The binder covered a mostly helical surface of a putative bacterial pterin-4-alpha-carbinolamine dehydratase, where leucine, isoleucine, phenylalanine and alanine side chains lay among charged and polar ones.

Target sequence: MEKHSAEKALMLMGSLNPNWRLNESATQITRRFEFADYHRTMAFVNAAAWVAHCEDHHPMMTHNYNYCEVSFWTHAIGGLSDNDFICAAKIDQVFDQQIPAEGVACAVA

Starting nanobody: QLQLVESGGGLVQAGGSMRLSCAASRNIGINLVGWHRQAPGKQRELVAKILLSAPDYADSVKGRFTISRDNTKNTVYLQMNSLKVEDTAVYYCAAAGNGNGWAYWGQGTQVTVSS

Structure prediction before any mutation:
Amino acid sequence: MEKHSAEKALMLMGSLNPNWRLNESATQITRRFEFADYHRTMAFVNAAAWVAHCEDHHPMMTHNYNYCEVSFWTHAIGGLSDNDFICAAKIDQVFDQQIPAEGVACAVA
Amino acid sequence: QLQLVESGGGLVQAGGSMRLSCAASRNIGINLVGWHRQAPGKQRELVAKILLSAPDYADSVKGRFTISRDNTKNTVYLQMNSLKVEDTAVYYCAAAGNGNGWAYWGQGTQVTVSS
Repeated sequence: MEKHSAEKALMLMGSLNPNWRLNESATQITRRFEFADYHRTMAFVNAAAWVAHCEDHHPMMTHNYNYCEVSFWTHAIGGLSDNDFICAAKIDQVFDQQIPAEGVACAVA
Repeated sequence: QLQLVESGGGLVQAGGSMRLSCAASRNIGINLVGWHRQAPGKQRELVAKILLSAPDYADSVKGRFTISRDNTKNTVYLQMNSLKVEDTAVYYCAAAGNGNGWAYWGQGTQVTVSS
């Protein structure tokens, strides 16, 4: 697993939803997701957690009744790896499709 | 399951071009996909990979090979230009599963470059 340069990270950001933000050191990506109510917020949080479980790659998530902020980085390398961008793209799909808590399956074979 | 089928291999003269295709049985737009090759008596080596829209290449093929994907057709391509005899190998398409490993492999397609 290799740490991406700032240049590679910026290229990969172009493939994600434009609301993902890269930090100044190019070591972390973050997106804030907003919802109408607690039920929808928690459905997203649970679906995102399932994605993290299936990928064995876990974001930092901060949420309250109407938002969830998701951050990805890879601790072992102190920066961004392929997995961070794969997971971010999968989280974008969860949000865009408004998938319930059990909608994202580990059985992506 | 994800099935991968390579096509487009064959015989080509040195200096020539060839395009390989890797057809997937389902959408692989967010999978890491790579082309590997194995020459007789050598270890299998990664020659190109694509994550989302970002390609990476082995030094031995940089500037000559181009990897691309068409998500409407669930297909990943390898365009090989300026082919050399040392590019002769069986070329395999592979996709990463959950996590980081190359979990899915095609059966391979032979590319033979003659002088």

Every structure and outcome here came from computational prediction, and none was measured in an assay. Each mutant was compared with the baseline, the best design up to that point. Residues are numbered sequentially along each chain, not by an antibody scheme.

## Mutant 1: CDR2 and CDR3

The binder's Leu52→Ser and Pro55→Val, in the CDR2 loop, were combined with Asn98→Lys and Tyr104→Met in CDR3. The starting nanobody could not be placed reliably on the target, so the old residues had no assignable contacts. The mutant was predicted to bind more weakly and was dropped. Its placement was also uncertain, leaving the loss unexplained.

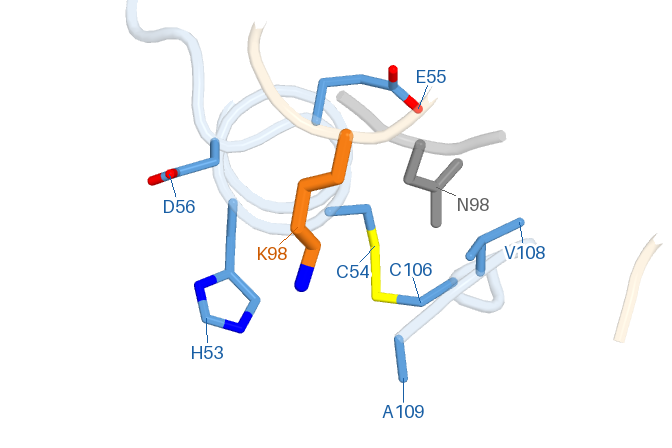
Asn98→Lys is shown with target Cys54, Glu55 and Asp56, with the old side chain gray, the new one orange and target residues blue. Only one of the repeated predictions is pictured each time, with dashes for its possible hydrogen bonds; the description keeps to bonds found in a majority of the models.

## Mutant 2: three leucines and a tyrosine

Leu32→Val, Leu51→Asn, Leu52→Tyr and Tyr104→Ala changed all three binder CDRs, at residues with no known partners. The modelled interaction got weaker, and no dependable pose emerged to say why.

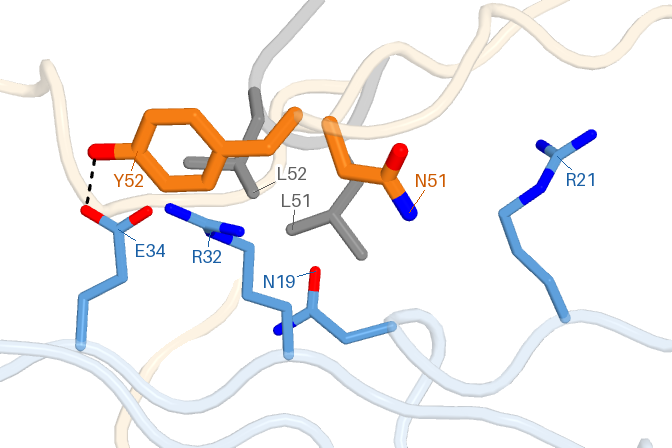
Leu52→Tyr and Leu51→Asn appear with target Asn19, Arg21, Arg32 and Glu34, the old binder overlaid on the new pose.

## Mutant 3: positions 26 and 30

Arg26→Phe and Ile30→His put rings at two CDR1 positions whose contacts were undefined. The result was a predicted loss, with the binder's position still unresolved.

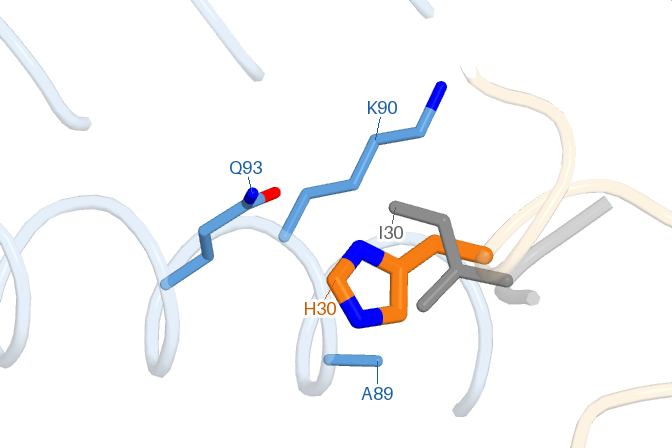
Ile30→His is drawn with target Ala89, Lys90 and Gln93.

## Mutant 4: position 55

Pro55→Thr replaced a CDR2 proline that had no established contacts. Binding was predicted to weaken. Proline restricts the backbone and may have helped shape the loop, but there was no trustworthy pose to support that inference.

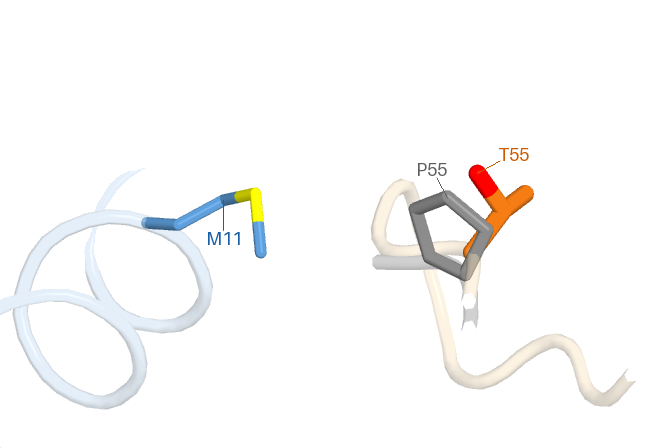
Pro55→Thr is shown with target Met11.

## Mutant 5: positions 52 and 56

Leu52→Tyr enlarged one CDR2 side chain and Asp56→Ile removed the charge from another, again with no known partners. The modelled interaction weakened, for reasons the uncertain placement could not reveal. The starting nanobody remained the baseline.

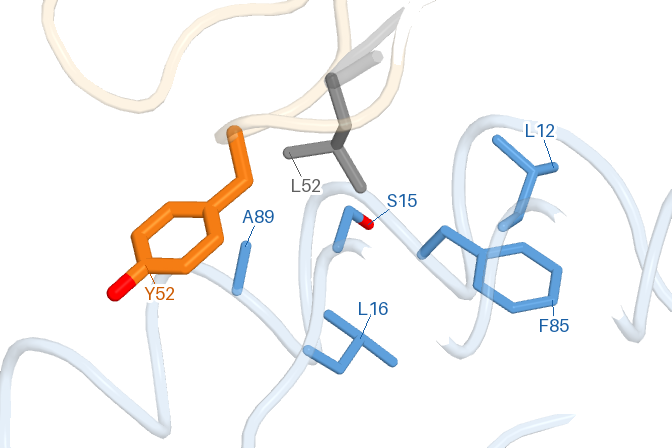
Leu52→Tyr appears with target Leu12, Ser15, Phe85 and Ala89.

## Mutant 6: positions 26 and 30 again

Arg26→Lys and Ile30→Phe revisited the CDR1 pair, whose contacts were still undefined. This mutant was predicted to bind far more tightly and became the baseline.

The binder now took a definite pose. Its Phe30 rested against target Ile86, Ala89, Lys90 and Gln93, while Lys26 made no lasting contact. A small alanine on a helix can leave room for a flat ring between longer neighbors. That made Phe30 the likelier contributor, although the swaps were not tested separately.

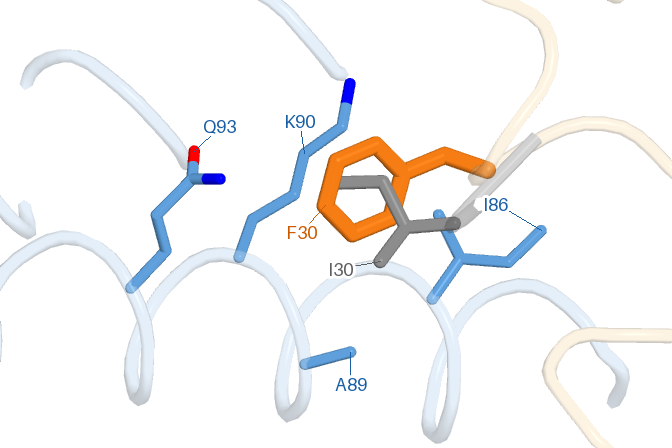
Ile30→Phe is shown with target Ile86, Ala89, Lys90 and Gln93.

## Mutant 7: positions 30 and 55

Phe30→Leu replaced the ring on that helix, and Pro55→Ile changed a residue that only grazed target Lys8 and Met11. A large predicted loss followed, and the pose became uncertain. Reduced packing, altered CDR2 geometry or both could have been responsible.

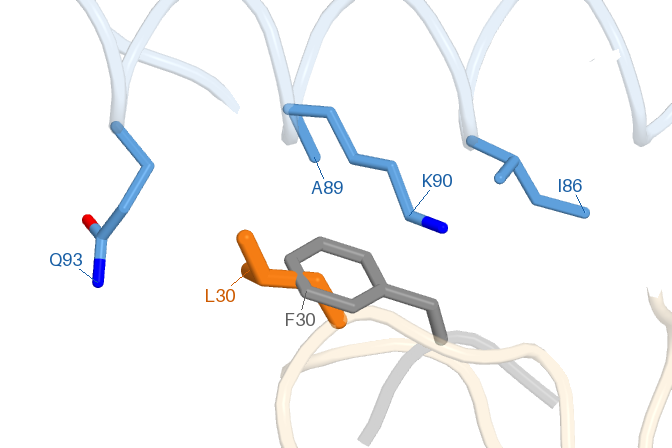
Phe30→Leu is drawn with target Ile86, Ala89, Lys90 and Gln93.

## Mutant 8: position 98

Asn98→Lys lengthened a CDR3 residue that had no consistent contact with the target. The modelled interaction got stronger, and the swap was kept.

Lys98 formed a hydrogen bond to the backbone of target Cys54, while the binder's Asn100 lost one to the backbone of target Met1. Lysine's reach and positive charge probably suited a site beside the target's acidic Glu55 and Asp56. The same swap had been part of mutant 1, showing how a useful change can go unseen in a different background.

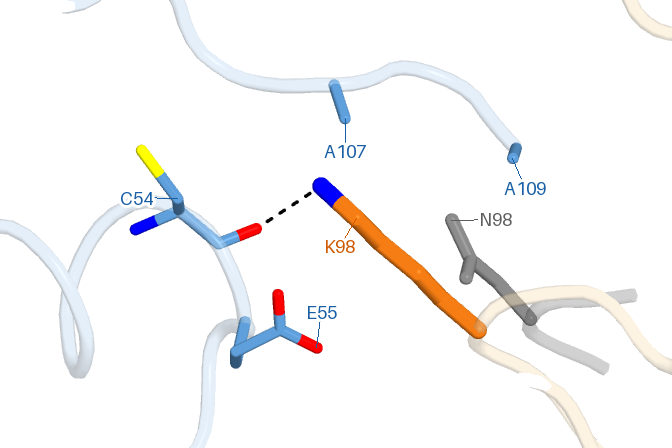
Asn98→Lys appears with target Cys54 and Glu55.

## Mutant 9: positions 30 and 51

Phe30→Leu was paired with Leu51→Ile. In the baseline, Phe30 lay against target Ala89, Lys90 and Gln93, and Leu51 against target Leu12, Asp82 and Ile86. The mutant was predicted to bind more weakly.

Leu30 kept the ring's partners, but Ile51 lost Ile86 and the binder shifted. Its Asn31 gained a hydrogen bond to target Lys90, its Lys49 a salt bridge to Asp82, and its Leu52 contact with Ile86. Meanwhile, its Ser53 lost a backbone hydrogen bond to target Ser15, and its Ala54 left Met11 and Leu12. The new contacts apparently did not repay the disturbance to CDR2.

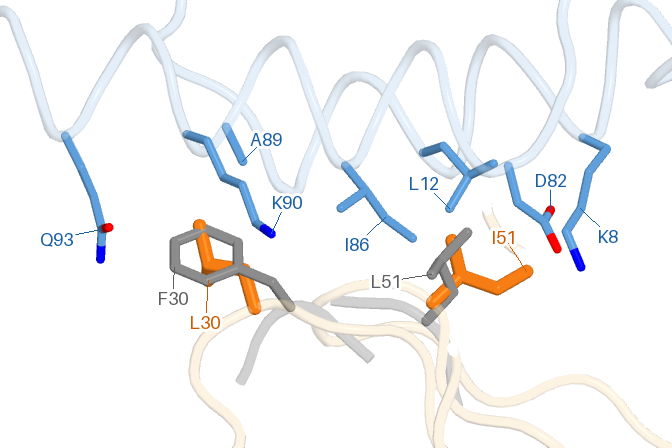
Phe30→Leu and Leu51→Ile are shown with target Leu12, Asp82, Ile86, Ala89, Lys90 and Gln93.

## Mutant 10: CDR1 and CDR3

Lys26→Arg, Phe30→Ile and Lys98→Asn restored the starting residues, alongside Gly97→Leu. Of the four, only Phe30, on the helix, and Lys98, at target Cys54, had made steady contacts. The modelled interaction became much weaker, with no reliable placement. Undoing the earlier gains was the simplest explanation, leaving the effect of Leu97 unknown.

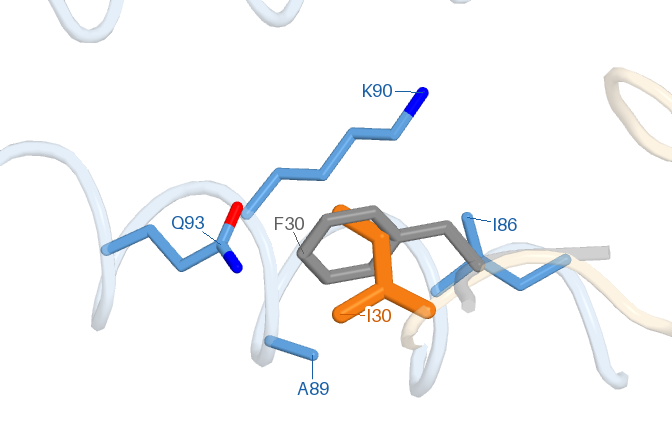
Phe30→Ile appears with target Ile86, Ala89, Lys90 and Gln93.

## Mutant 11: positions 30 and 52

Phe30→Tyr added a hydroxyl to the ring on the helix, and Leu52→Asn replaced a side chain nestled against target Ser15, Phe85 and Ala89. The predicted loss was large, and the binder no longer had a clear pose. Both swaps added polar groups that may have been costly to bury, but neither could be blamed alone.

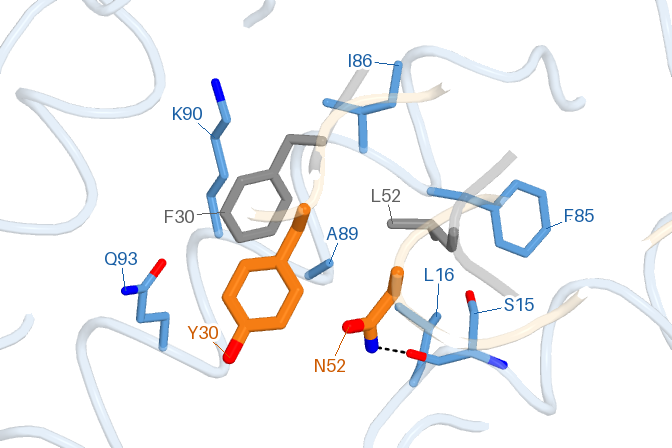
Leu52→Asn and Phe30→Tyr are drawn with target Ser15, Phe85, Ala89, Lys90 and Gln93.

## Mutant 12: all three loops

Lys26→Arg, Gly29→Glu, Ser53→Thr and Gly99→Tyr came together. Only Ser53 had engaged the target steadily, hydrogen bonding to Ser15 through backbone and side chain. A predicted gain carried all four swaps into the baseline.

Thr53 preserved those bonds, and Arg26 found no regular partner. Glu29 brushed target Gln93, Tyr99 brushed target Asp56, and the binder's Lys98 now also leaned on target Glu55. Better seating of CDR3 was a plausible cause, though no swap was isolated.

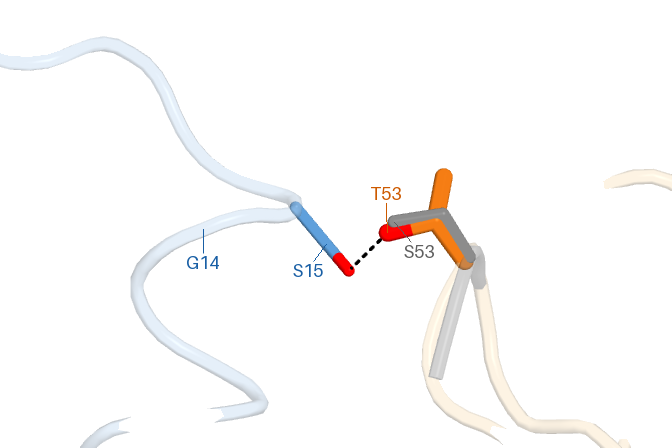
Ser53→Thr is shown with target Gly14 and Ser15.

## Mutant 13: position 51

Leu51→Arg put a charge where leucine had fitted against target Leu12, Asp82 and Ile86. The mutant was predicted to bind far more weakly and could not be placed with confidence. Although Asp82 offered an opposite charge, arginine was probably too long and polar for the hydrophobic residues beside it.

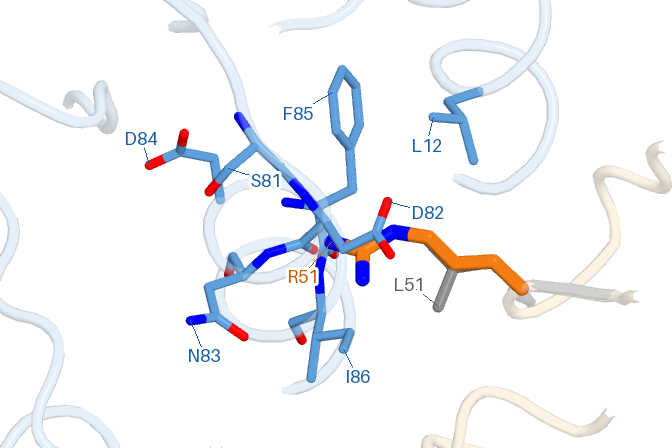
Leu51→Arg, overlaid on the earlier pose, appears with target Leu12, Asp82, Phe85 and Ile86.

## Mutant 14: positions 29 and 53

Glu29→Arg reversed a charge in glancing contact with target Gln93, and Thr53→Ser trimmed the residue bonded to target Ser15. Predicted binding was about the same, so the baseline stayed. Both new residues kept the old contacts, suggesting that neither the charge nor threonine's methyl group mattered much.

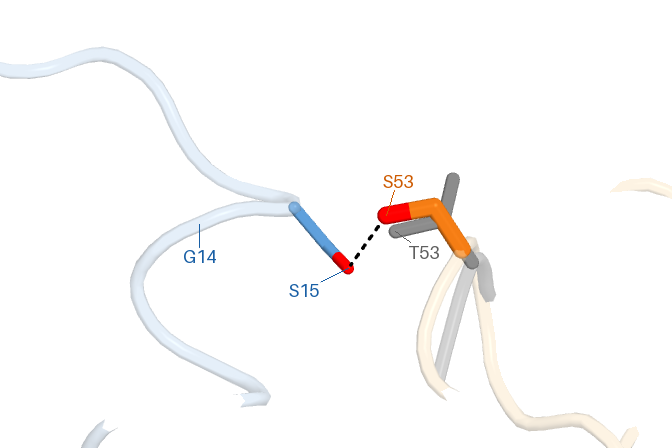
Thr53→Ser is drawn with target Gly14 and Ser15.

## Mutant 15: position 53

Thr53→Tyr placed a bulky ring at the residue hydrogen bonded to target Ser15. The modelled interaction hardly changed, and threonine was retained. Tyr53 lost the side-chain bond but kept the backbone one, which may have been the more important link.

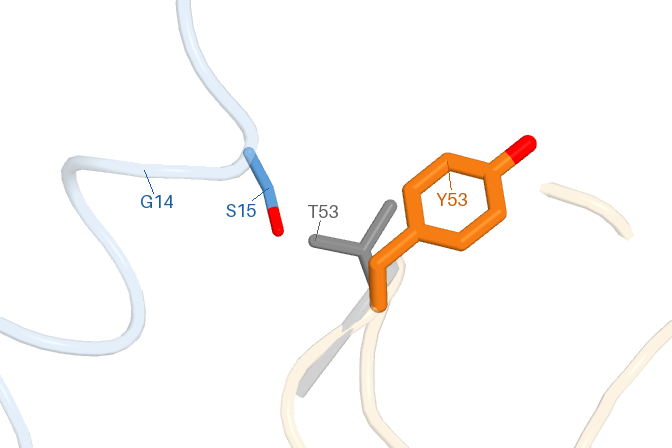
Thr53→Tyr appears with target Gly14 and Ser15.

## Mutant 16: position 30

Phe30→Asp exchanged the ring lying on target Ala89, Lys90 and Gln93 for a short acid. The result was a large predicted loss and an unresolved pose. This single swap supported the importance of Phe30: any attraction to Lys90 seemed a poor substitute for broad nonpolar contact.

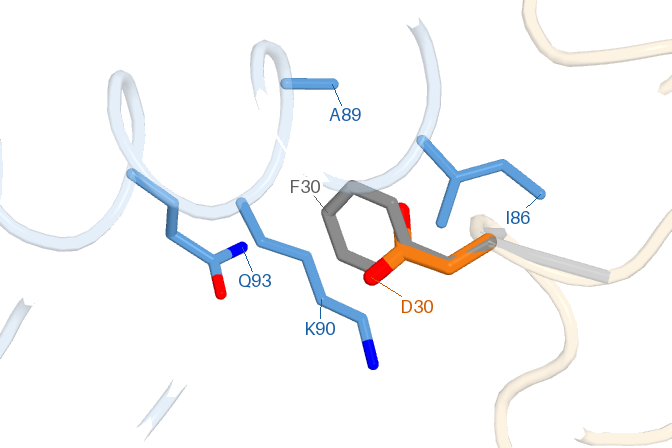
Phe30→Asp, overlaid on the earlier pose, is shown with target Ile86, Ala89, Lys90 and Gln93.

## Mutant 17: position 29

Glu29→Thr shortened the side chain that skimmed target Gln93. Predicted binding stayed level, and the swap was not adopted. Thr29 had no persistent contact, so the touch on Gln93 appeared dispensable.

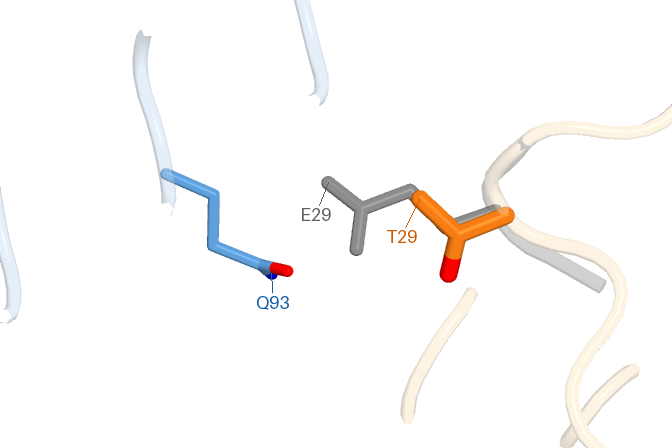
Glu29→Thr is drawn with target Gln93.

## Mutant 18: across CDR2

Leu51→Phe, Leu52→Phe, Thr53→Glu and Asp56→Ser remade much of CDR2. The leucines had covered the target patch around Leu12, Phe85 and Ile86, Thr53 had bonded to target Ser15, and the binder's Asp56 had formed a salt bridge with target Lys8. The modelled interaction got much weaker, and no dependable pose remained. Crowding by the rings and removal of the salt bridge were both plausible causes.

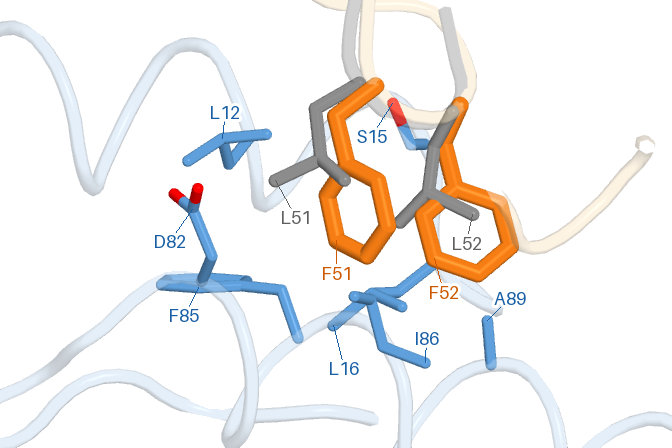
Leu52→Phe and Leu51→Phe, overlaid on the earlier pose, appear with target Leu12, Ser15, Asp82, Phe85 and Ile86.

## What the predictions favored

The best design was mutant 12: QLQLVESGGGLVQAGGSMRLSCAASRNIEFNLVGWHRQAPGKQRELVAKILLTAPDYADSVKGRFTISRDNTKNTVYLQMNSLKVEDTAVYYCAAAGKYNGWAYWGQGTQVTVSS

It carried Gly29→Glu, Ile30→Phe, Ser53→Thr, Asn98→Lys and Gly99→Tyr. It was predicted to bind far more tightly than the starting nanobody, with moderate confidence in the modelled interface.

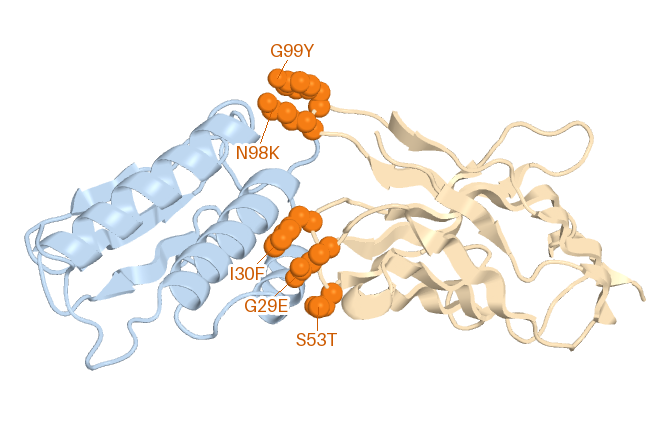
The whole complex shows the target in pale blue, the binder in pale orange and side chains that differ from the start as orange spheres.

The predictions favored a binder with phenylalanine at 30, against target Ala89, Lys90 and Gln93, and leucines at 51 and 52 on the adjoining hydrophobic patch. Around this center, the binder's small Ala54 met target Met11 and Leu12, its backbone at 53 bonded to Ser15, its acidic Asp56 paired with Lys8, and its long, basic Lys98 reached Cys54 and Glu55.

Binder positions 29 and 53 tolerated varied side chains. The clearest things to avoid were an acid at 30 and arginine at 51. More broadly, every mutant that replaced Phe30, Leu51, Leu52 or Pro55 brought a predicted loss, though most carried other swaps too.